# A nanobody against a Flavobacteriaceae lipocalin

Carboxylates are costly to take out of water, and this site mixes many of them with aromatic rings across a set of β-strands and loops. A binder has to cover the rings without stranding the charges. The target is a lipocalin family protein from Flavobacteriaceae, and the binder is a 112-residue nanobody. All structures and shifts in binding here are computed, and none is confirmed by measurement.

Target sequence: MKQLTRIFLALSIGIFFSCTSDDDSTSPSLSNAELIIGSWTWTAQSENGVTEDLSNCNLLETYVYNGTQAEQTDYYGDACDQSYSSTENYSIDGNILTFSDVDDETDFYSEEIIELNATTLKLKYVETYQSETFTYIDTYTKIN

Starting nanobody: EVQLVESGGGLVQAGGSLRLSCVASGISIKYHPTAWYRQPPGNERDWVATIHSKSTAYADSVKGRFTVSRDNAKNTLYLQMNSLEPEDTATYYCWDKRGMIWGQGTLVTVSS

Computed backbone of the complex, before any changes:
Amino acid sequence: MKQLTRIFLALSIGIFFSCTSDDDSTSPSLSNAELIIGSWTWTAQSENGVTEDLSNCNLLETYVYNGTQAEQTDYYGDACDQSYSSTENYSIDGNILTFSDVDDETDFYSEEIIELNATTLKLKYVETYQSETFTYIDTYTKIN
Amino acid sequence: EVQLVESGGGLVQAGGSLRLSCVASGISIKYHPTAWYRQPPGNERDWVATIHSKSTAYADSVKGRFTVSRDNAKNTLYLQMNSLEPEDTATYYCWDKRGMIWGQGTLVTVSS
Repeated sequence: MKQLTRIFLALSIGIFFSCTSDDDSTSPSLSNAELIIGSWTWTAQSENGVTEDLSNCNLLETYVYNGTQAEQTDYYGDACDQSYSSTENYSIDGNILTFSDVDDETDFYSEEIIELNATTLKLKYVETYQSETFTYIDTYTKIN
Repeated sequence: EVQLVESGGGLVQAGGSLRLSCVASGISIKYHPTAWYRQPPGNERDWVATIHSKSTAYADSVKGRFTVSRDNAKNTLYLQMNSLEPEDTATYYCWDKRGMIWGQGTLVTVSS
């Protein structure tokens, strides 16, 4: 925590120390914790690099981060007219997003933030089963 | 490979009960929405119930009769079906949102 204070102007700044080809210009952008706040829709998924088609109901889903809790609303039925919402606590440490059960903090899982800016969130989740690795990348788009 | 395997289907008389199981391998079902769907003969697949974390949701046609639950240690999803009616006759599938994957189905037949 305290290490960051000393260099902030330069770190604005975290990659600023190359000299001869000097650039410069990097100021700290908003943190992942700040950027994730808001509402998102699920817009793409891949498994091991192969894109999966999302259903019409999937495209209606919303994912809302408020600073401490994430709320997900899913849709079901032929007309996607039956909805269900669930809430988890979340925290971010660097590029690791951790979700935990609201009643039991020992019940948690993590995903890697591989892209996050004002419009796009990409989360990576890796599962290993019987020595096979399954990599899932989910892409979300910010709701204006 | 990611697989979901349903079991527990069979023939039951109206008013009876069955418990379906769906065992997942290659993916943990604990952290993502998992659901039961059913496909009545000659019809499209209909949503039945979803569990995500500790929260559950049900189609109106099964509320109060069916209960979805999960055993995380066994990576297994369950559907307890009580007060079965002939209209509950269908092939029942589990579905996992993370893997975007269906099981093979288990047939439930409710006779009058």

Numbering runs sequentially along each chain, not by an antibody scheme. Every change is made to the nanobody, and each trial is compared with the current lead, initially the starting design.

## Contacts across the three CDRs

Trial 1 is I27F/K30D, in CDR1. I27 rests against target Y136, and K30 forms a salt bridge with target D107. For this pair, the model expects binding to fall. No reliable pose emerges. Placing an acid beside D107 is a plausible cause, though the larger ring at 27 may contribute.

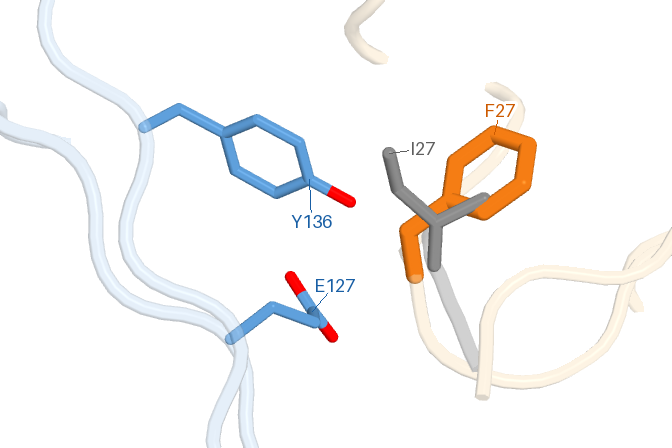
I27F overlaid on the earlier pose near target E127 and Y136, with the old side chain gray, the new one orange and target residues blue. Dashes in these pictures mark polar contacts in a single prediction; some don't hold up in repeat predictions, and the text doesn't count them.

Trial 2 is H52F, in CDR2, where the histidine touches and hydrogen-bonds to target S86. Note on H52F: predicted binding goes down. The complex is too uncertain to read, but phenylalanine cannot make that hydrogen bond, and perhaps nothing here compensates.

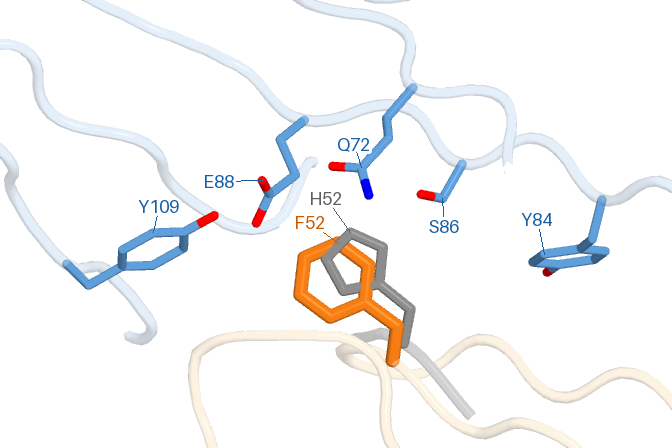
H52F with target Y84, S86, E88 and Y109.

Trial 3 is T50I/M100S. T50 in CDR2 lies against target Y76, and M100 in CDR3 against target W42 and L54. Applied to the current lead, the pair is predicted to disfavor binding. Its placement is unresolved. Serine probably leaves the hydrophobic patch underfilled, although T50I could share the cost.

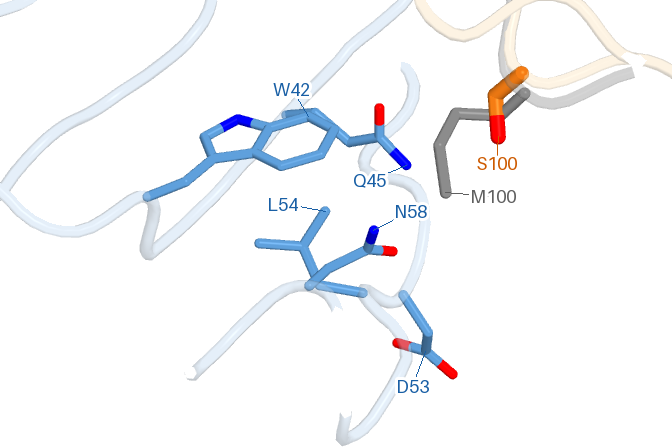
M100S with target W42, Q45 and L54.

Trial 4 is R98Y, in CDR3. The arginine pairs with target E111 and D138, leans on Y125 and Y136, and makes a backbone hydrogen bond to Q45. For R98Y, the model expects binding to fall. There is no trustworthy pose, but the acids likely miss their positive partner.

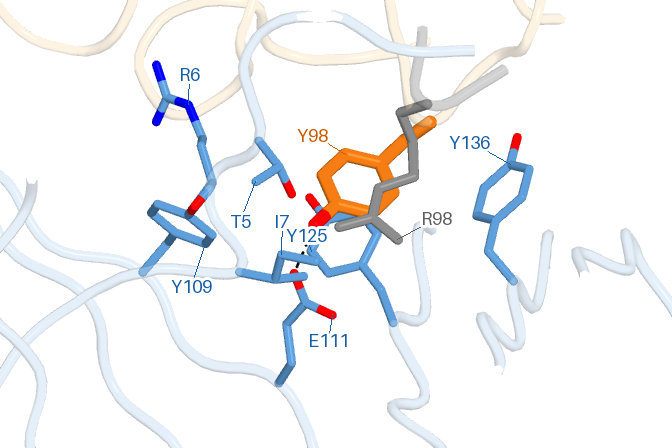
R98Y with target Y109, E111, Y125 and Y136.

Trial 5 is Y31H/M100L. Y31 in CDR1 contacts target F108 and Y109 and hydrogen-bonds to the F108 backbone, while M100 covers target W42 and L54. Note on this pair: predicted binding goes up, and it becomes the current lead. H31 hydrogen-bonds to target D107 and stays against Y109, and L100 adds target Q45 and E52 to its contacts. Binder S28 and Y37 also reach target E127 and Y76, respectively. Either the polar ring or the branched chain could explain the gain.

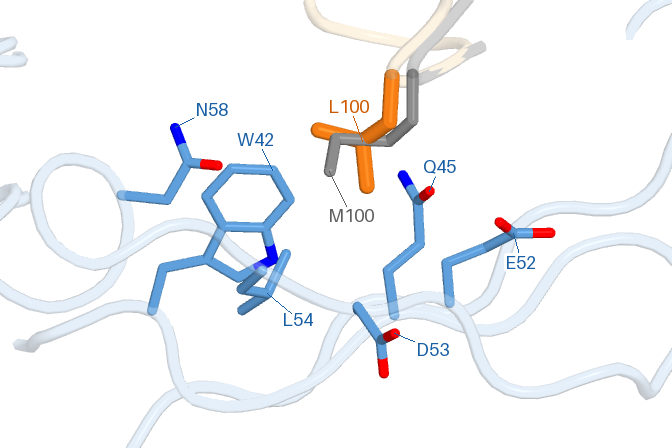
M100L with target W42, Q45, E52 and L54.

Trial 6 is G99A, in CDR3, where glycine only grazes target E47 and Y136. Applied to the current lead, G99A is predicted to favor binding strongly, and it is carried forward. The new methyl sits against target Y136, although binder H32 loses contact with target Y109. Alanine probably fills a small gap and may also stiffen the loop.

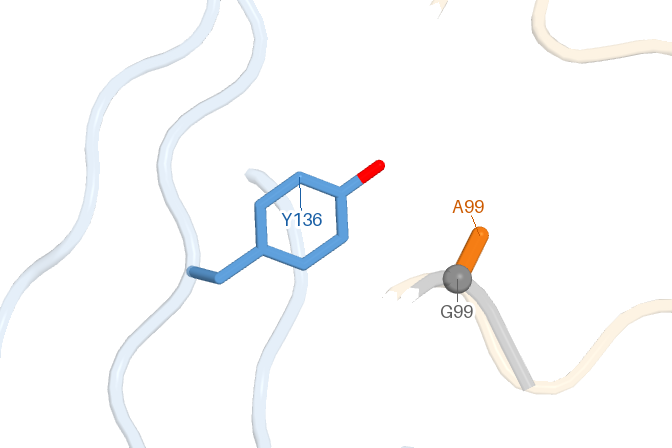
G99A with target Y136.

## The edges of CDR1 and CDR2, and the W42 patch

Trial 7 is G26A/L100I. G26 in CDR1 skims target E127, Y129 and F134, and L100 rests on target W42, Q45 and L54. For this pair, the model expects binding to fall. A26 settles against Y129 and F134, while I100 trades L54 for target E52. Branching nearer the backbone may fit the patch less well, but neither change is tested alone.

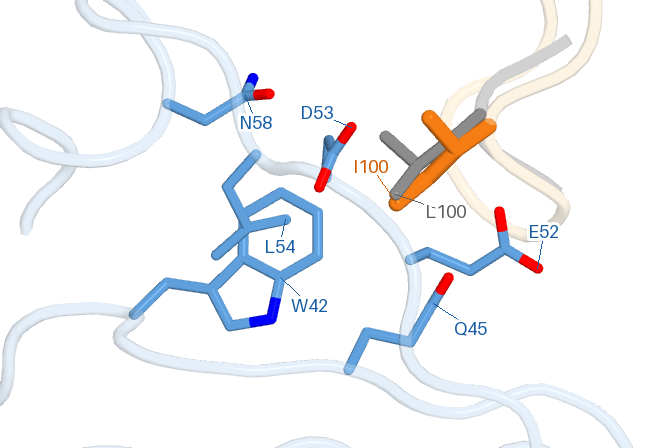
L100I with target W42, Q45, E52 and L54.

Trial 8 is S28A/T56L. S28 in CDR1 now only brushes target E127, and T56 in CDR2 has no lasting partner. Note on this pair: predicted binding goes down. A28 still brushes E127, and L56 just reaches target Y84. These faint contacts do not explain the decline.

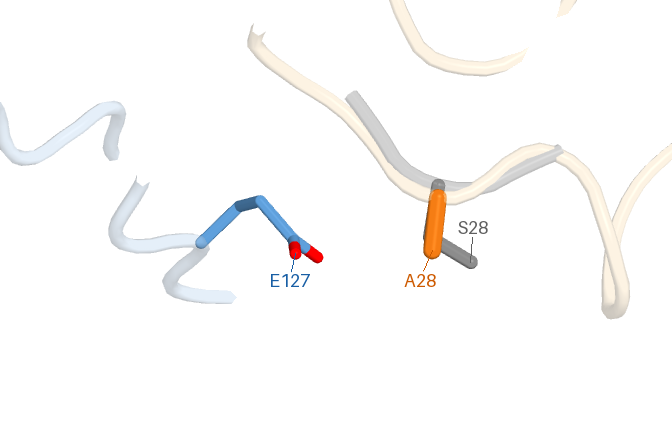
S28A with target E127.

Trial 9 is S55T, at a CDR2 serine in light contact with target Y84. Applied to the current lead, S55T is predicted to be about neutral for binding and is not kept. T55 meets target S86, and binder H31 gains a backbone hydrogen bond to target Y109, apparently to little net effect.

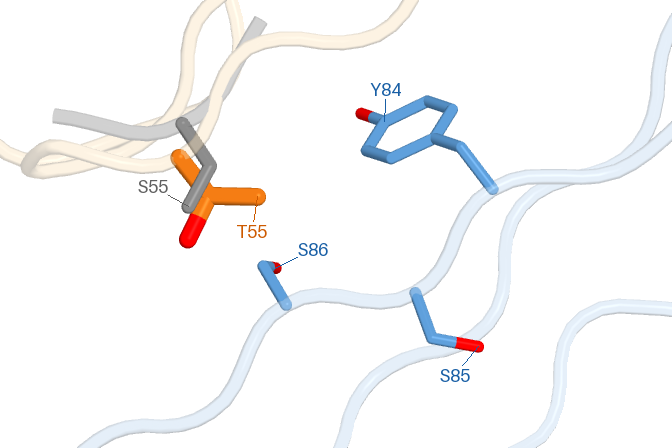
S55T with target Y84, S85 and S86.

Trial 10 is G26N/A59G. G26 skims target E127, Y129 and F134, and A59 in CDR2 grazes target Q82. For this pair, the model expects binding to hold roughly steady, so the current lead stays. N26 lies against Y129 and F134, and G59 still grazes Q82. Binder S25 loses target Y129 and binder L100 loses target L54, so gains and losses may cancel.

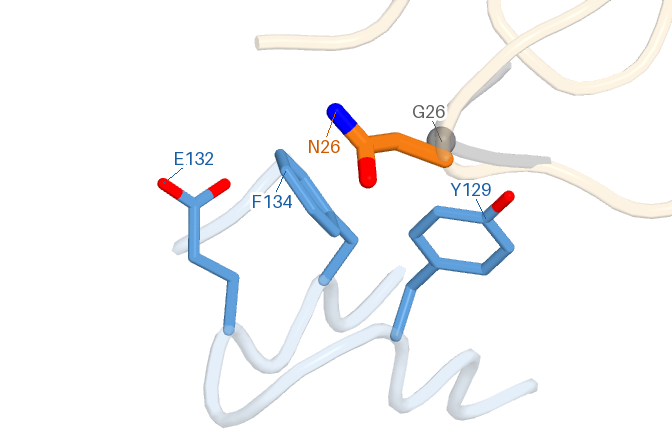
G26N with target Y129, E132 and F134.

Trial 11 is H31Y/L100M, restoring the starting residues with A99 in place. H31 engages target D107 and Y109, and L100 covers target W42, Q45 and L54. Note on this reversal: predicted binding goes down sharply. Y31 returns to target F108 and gives up the D107 bond, while M100 retains the leucine's partners and adds target E52. This supports the H31/L100 combination without showing which residue matters more.

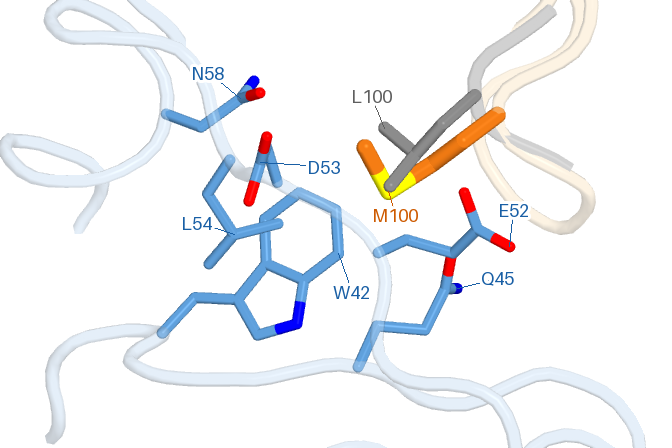
L100M with target W42, Q45, E52 and L54.

Trial 12 is T56S/L100E. T56 has no stable contact, and L100 lies on target W42, Q45 and L54. Applied to the current lead, the pair is predicted to disfavor binding strongly. S56 remains unengaged, and E100 exchanges hydrophobic packing for a hydrogen bond to Q45. Binder H31, T50 and A99 lose interactions with target D107, Y76 and Y136, respectively. A carboxylate on a greasy patch near target E52 is the likelier cause.

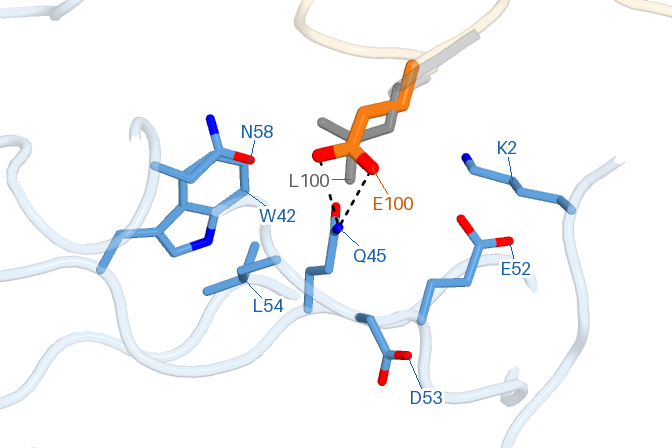
L100E with target W42, Q45, E52 and L54.

## The acidic clusters and neighboring rings

Trial 13 is K30H/R98W. K30 pairs with target D107, and R98 bridges target E111 and D138 while lying on Y125 and Y136. For this pair, the model expects binding to fall. H30 hydrogen-bonds to D107, and W98 keeps the backbone bond to target Q45 and meets Y109 and Y125. CDR1 contacts rearrange, and binder H52 loses its bond to target S86. As with R98Y, a ring seems a poor substitute for charge, though K30H also removes a salt bridge.

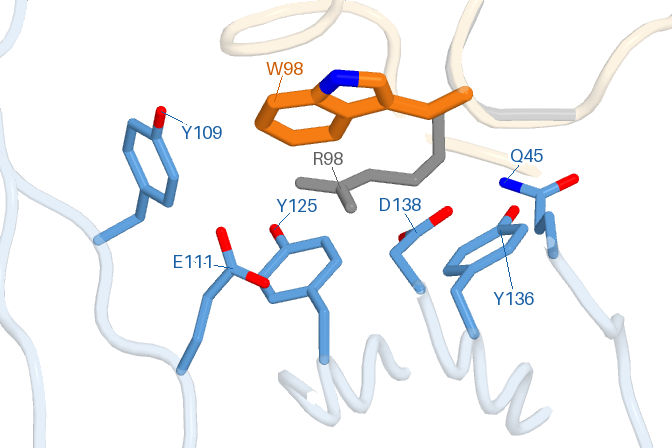
R98W with target Y109, E111, Y125 and D138.

Trial 14 is H52F/S53F, in CDR2. H52 hydrogen-bonds to target S86, and S53 to target D101. Note on this pair: predicted binding goes up substantially, making it the current lead. F52 lies against target E88 and Y109, and F53 nestles among target E88, F99, S100, D101, D107, F108 and Y109. CDR1 contacts shift too: binder I27 moves from target Y136 to F134, and binder H32 hydrogen-bonds to target E127. Burying F53 probably outweighs the lost CDR2 hydrogen bonds. H52F alone scores as unfavorable on the starting design, but S53F is never tried alone, so the rings may cooperate.

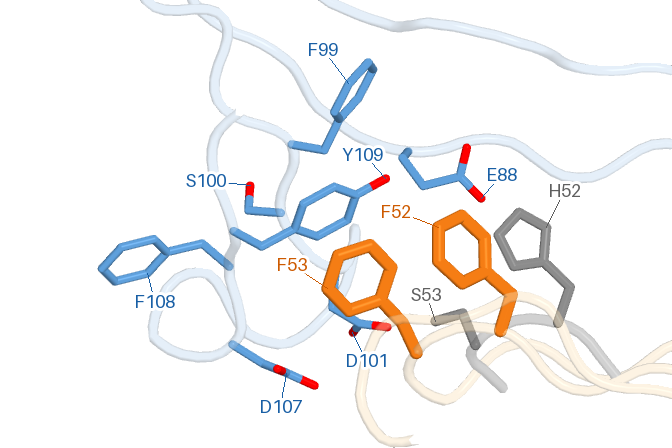
H52F/S53F with target E88, F99, D101, F108 and Y109.

Trial 15 is K97L/L100M, in CDR3. K97 lies on target W42, pairs with E61 and D74, and hydrogen-bonds to Y63, while L100 contacts target W42, Q45, E52 and L54. Applied to the current lead, the pair is predicted to disfavor binding strongly. The model finds no dependable pose. Leucine cannot replace the lysine's polar bonds, and methionine may add to the loss.

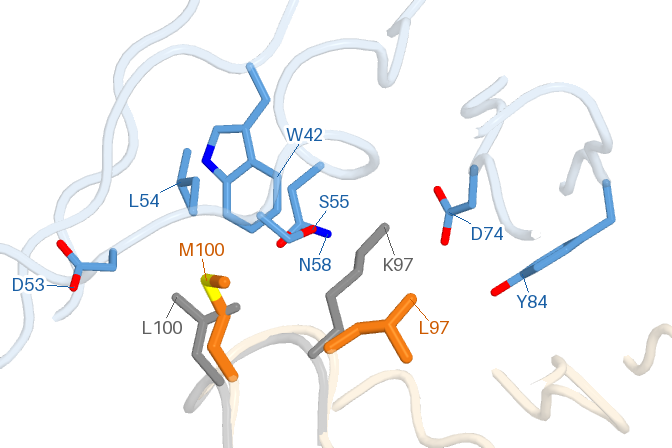
K97L/L100M overlaid on the earlier pose near target W42, L54 and D74.

Trial 16 is H31F/H32R, in CDR1. H31 hydrogen-bonds to target D107 and touches Y109, and H32 hydrogen-bonds to target E127. For this pair, the model expects binding to fall steeply. F31 meets target F108 and Y109, with a backbone bond to Y109, and R32 pairs with target E111 and D138. Both histidine side-chain bonds vanish and neighboring contacts shift. R32 may be competing for acids that binder R98 already serves.

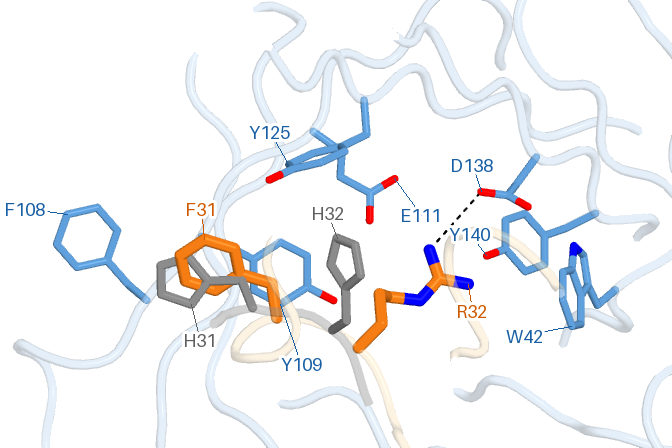
H31F/H32R with target F108, Y109, E111 and D138.

Trial 17 is G26F/K97Y. G26 grazes target Y129 and F134, and K97 engages target W42, E61, Y63 and D74. Note on this pair: predicted binding goes down heavily. F26 makes only glancing contacts, and Y97 turns to target Y76, touching and hydrogen-bonding to it. Abandoning E61 and D74 is the probable cost, consistent with trial 15, though neither trial isolates position 97.

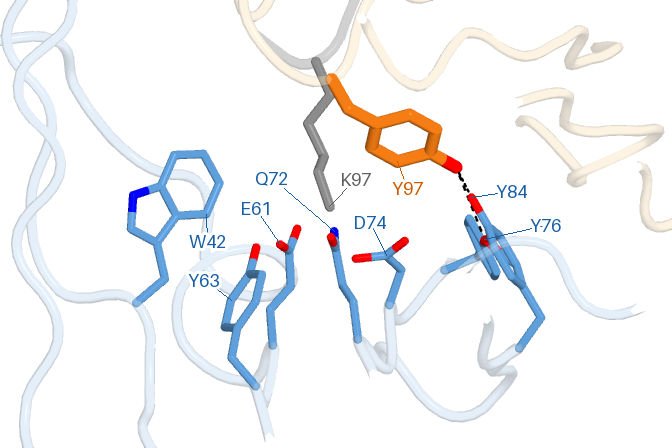
K97Y with target W42, E61, Y63, D74 and Y76.

## What the site asks of a binder

The best design is the trial 14 lead, Y31H/H52F/S53F/G99A/M100L. It has a confidently modelled interface and is predicted to bind far better than the start.

Final nanobody: EVQLVESGGGLVQAGGSLRLSCVASGISIKHHPTAWYRQPPGNERDWVATIFFKSTAYADSVKGRFTVSRDNAKNTLYLQMNSLEPEDTATYYCWDKRALIWGQGTLVTVSS

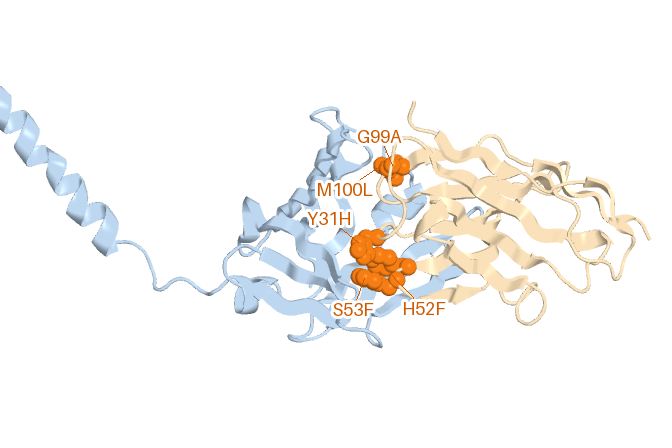
The final complex, with the target pale blue, the binder pale orange and side chains that differ from the start shown as orange spheres.

The predictions favor positive residues anchoring CDR3: K97 for target E61 and D74, and R98 for target E111 and D138. Beside them, they favor a small methyl group at 99, facing target Y136, and leucine at 100, on target W42 and L54. In CDR2 they favor F52 and F53 together, with F53 reaching toward target F99, F108 and Y109. In CDR1 they favor histidines at 31 and 32, hydrogen-bonding to target D107 and E127, though the evidence for these and for L100 comes from paired changes.

Designs with a ring or leucine at 97, a ring at 98, or serine or glutamate at 100 all have weaker predicted binding. Extra contact at peripheral positions 26, 55 and 56 brings no predicted gain, and neither does a second arginine aimed at acids that already have a partner.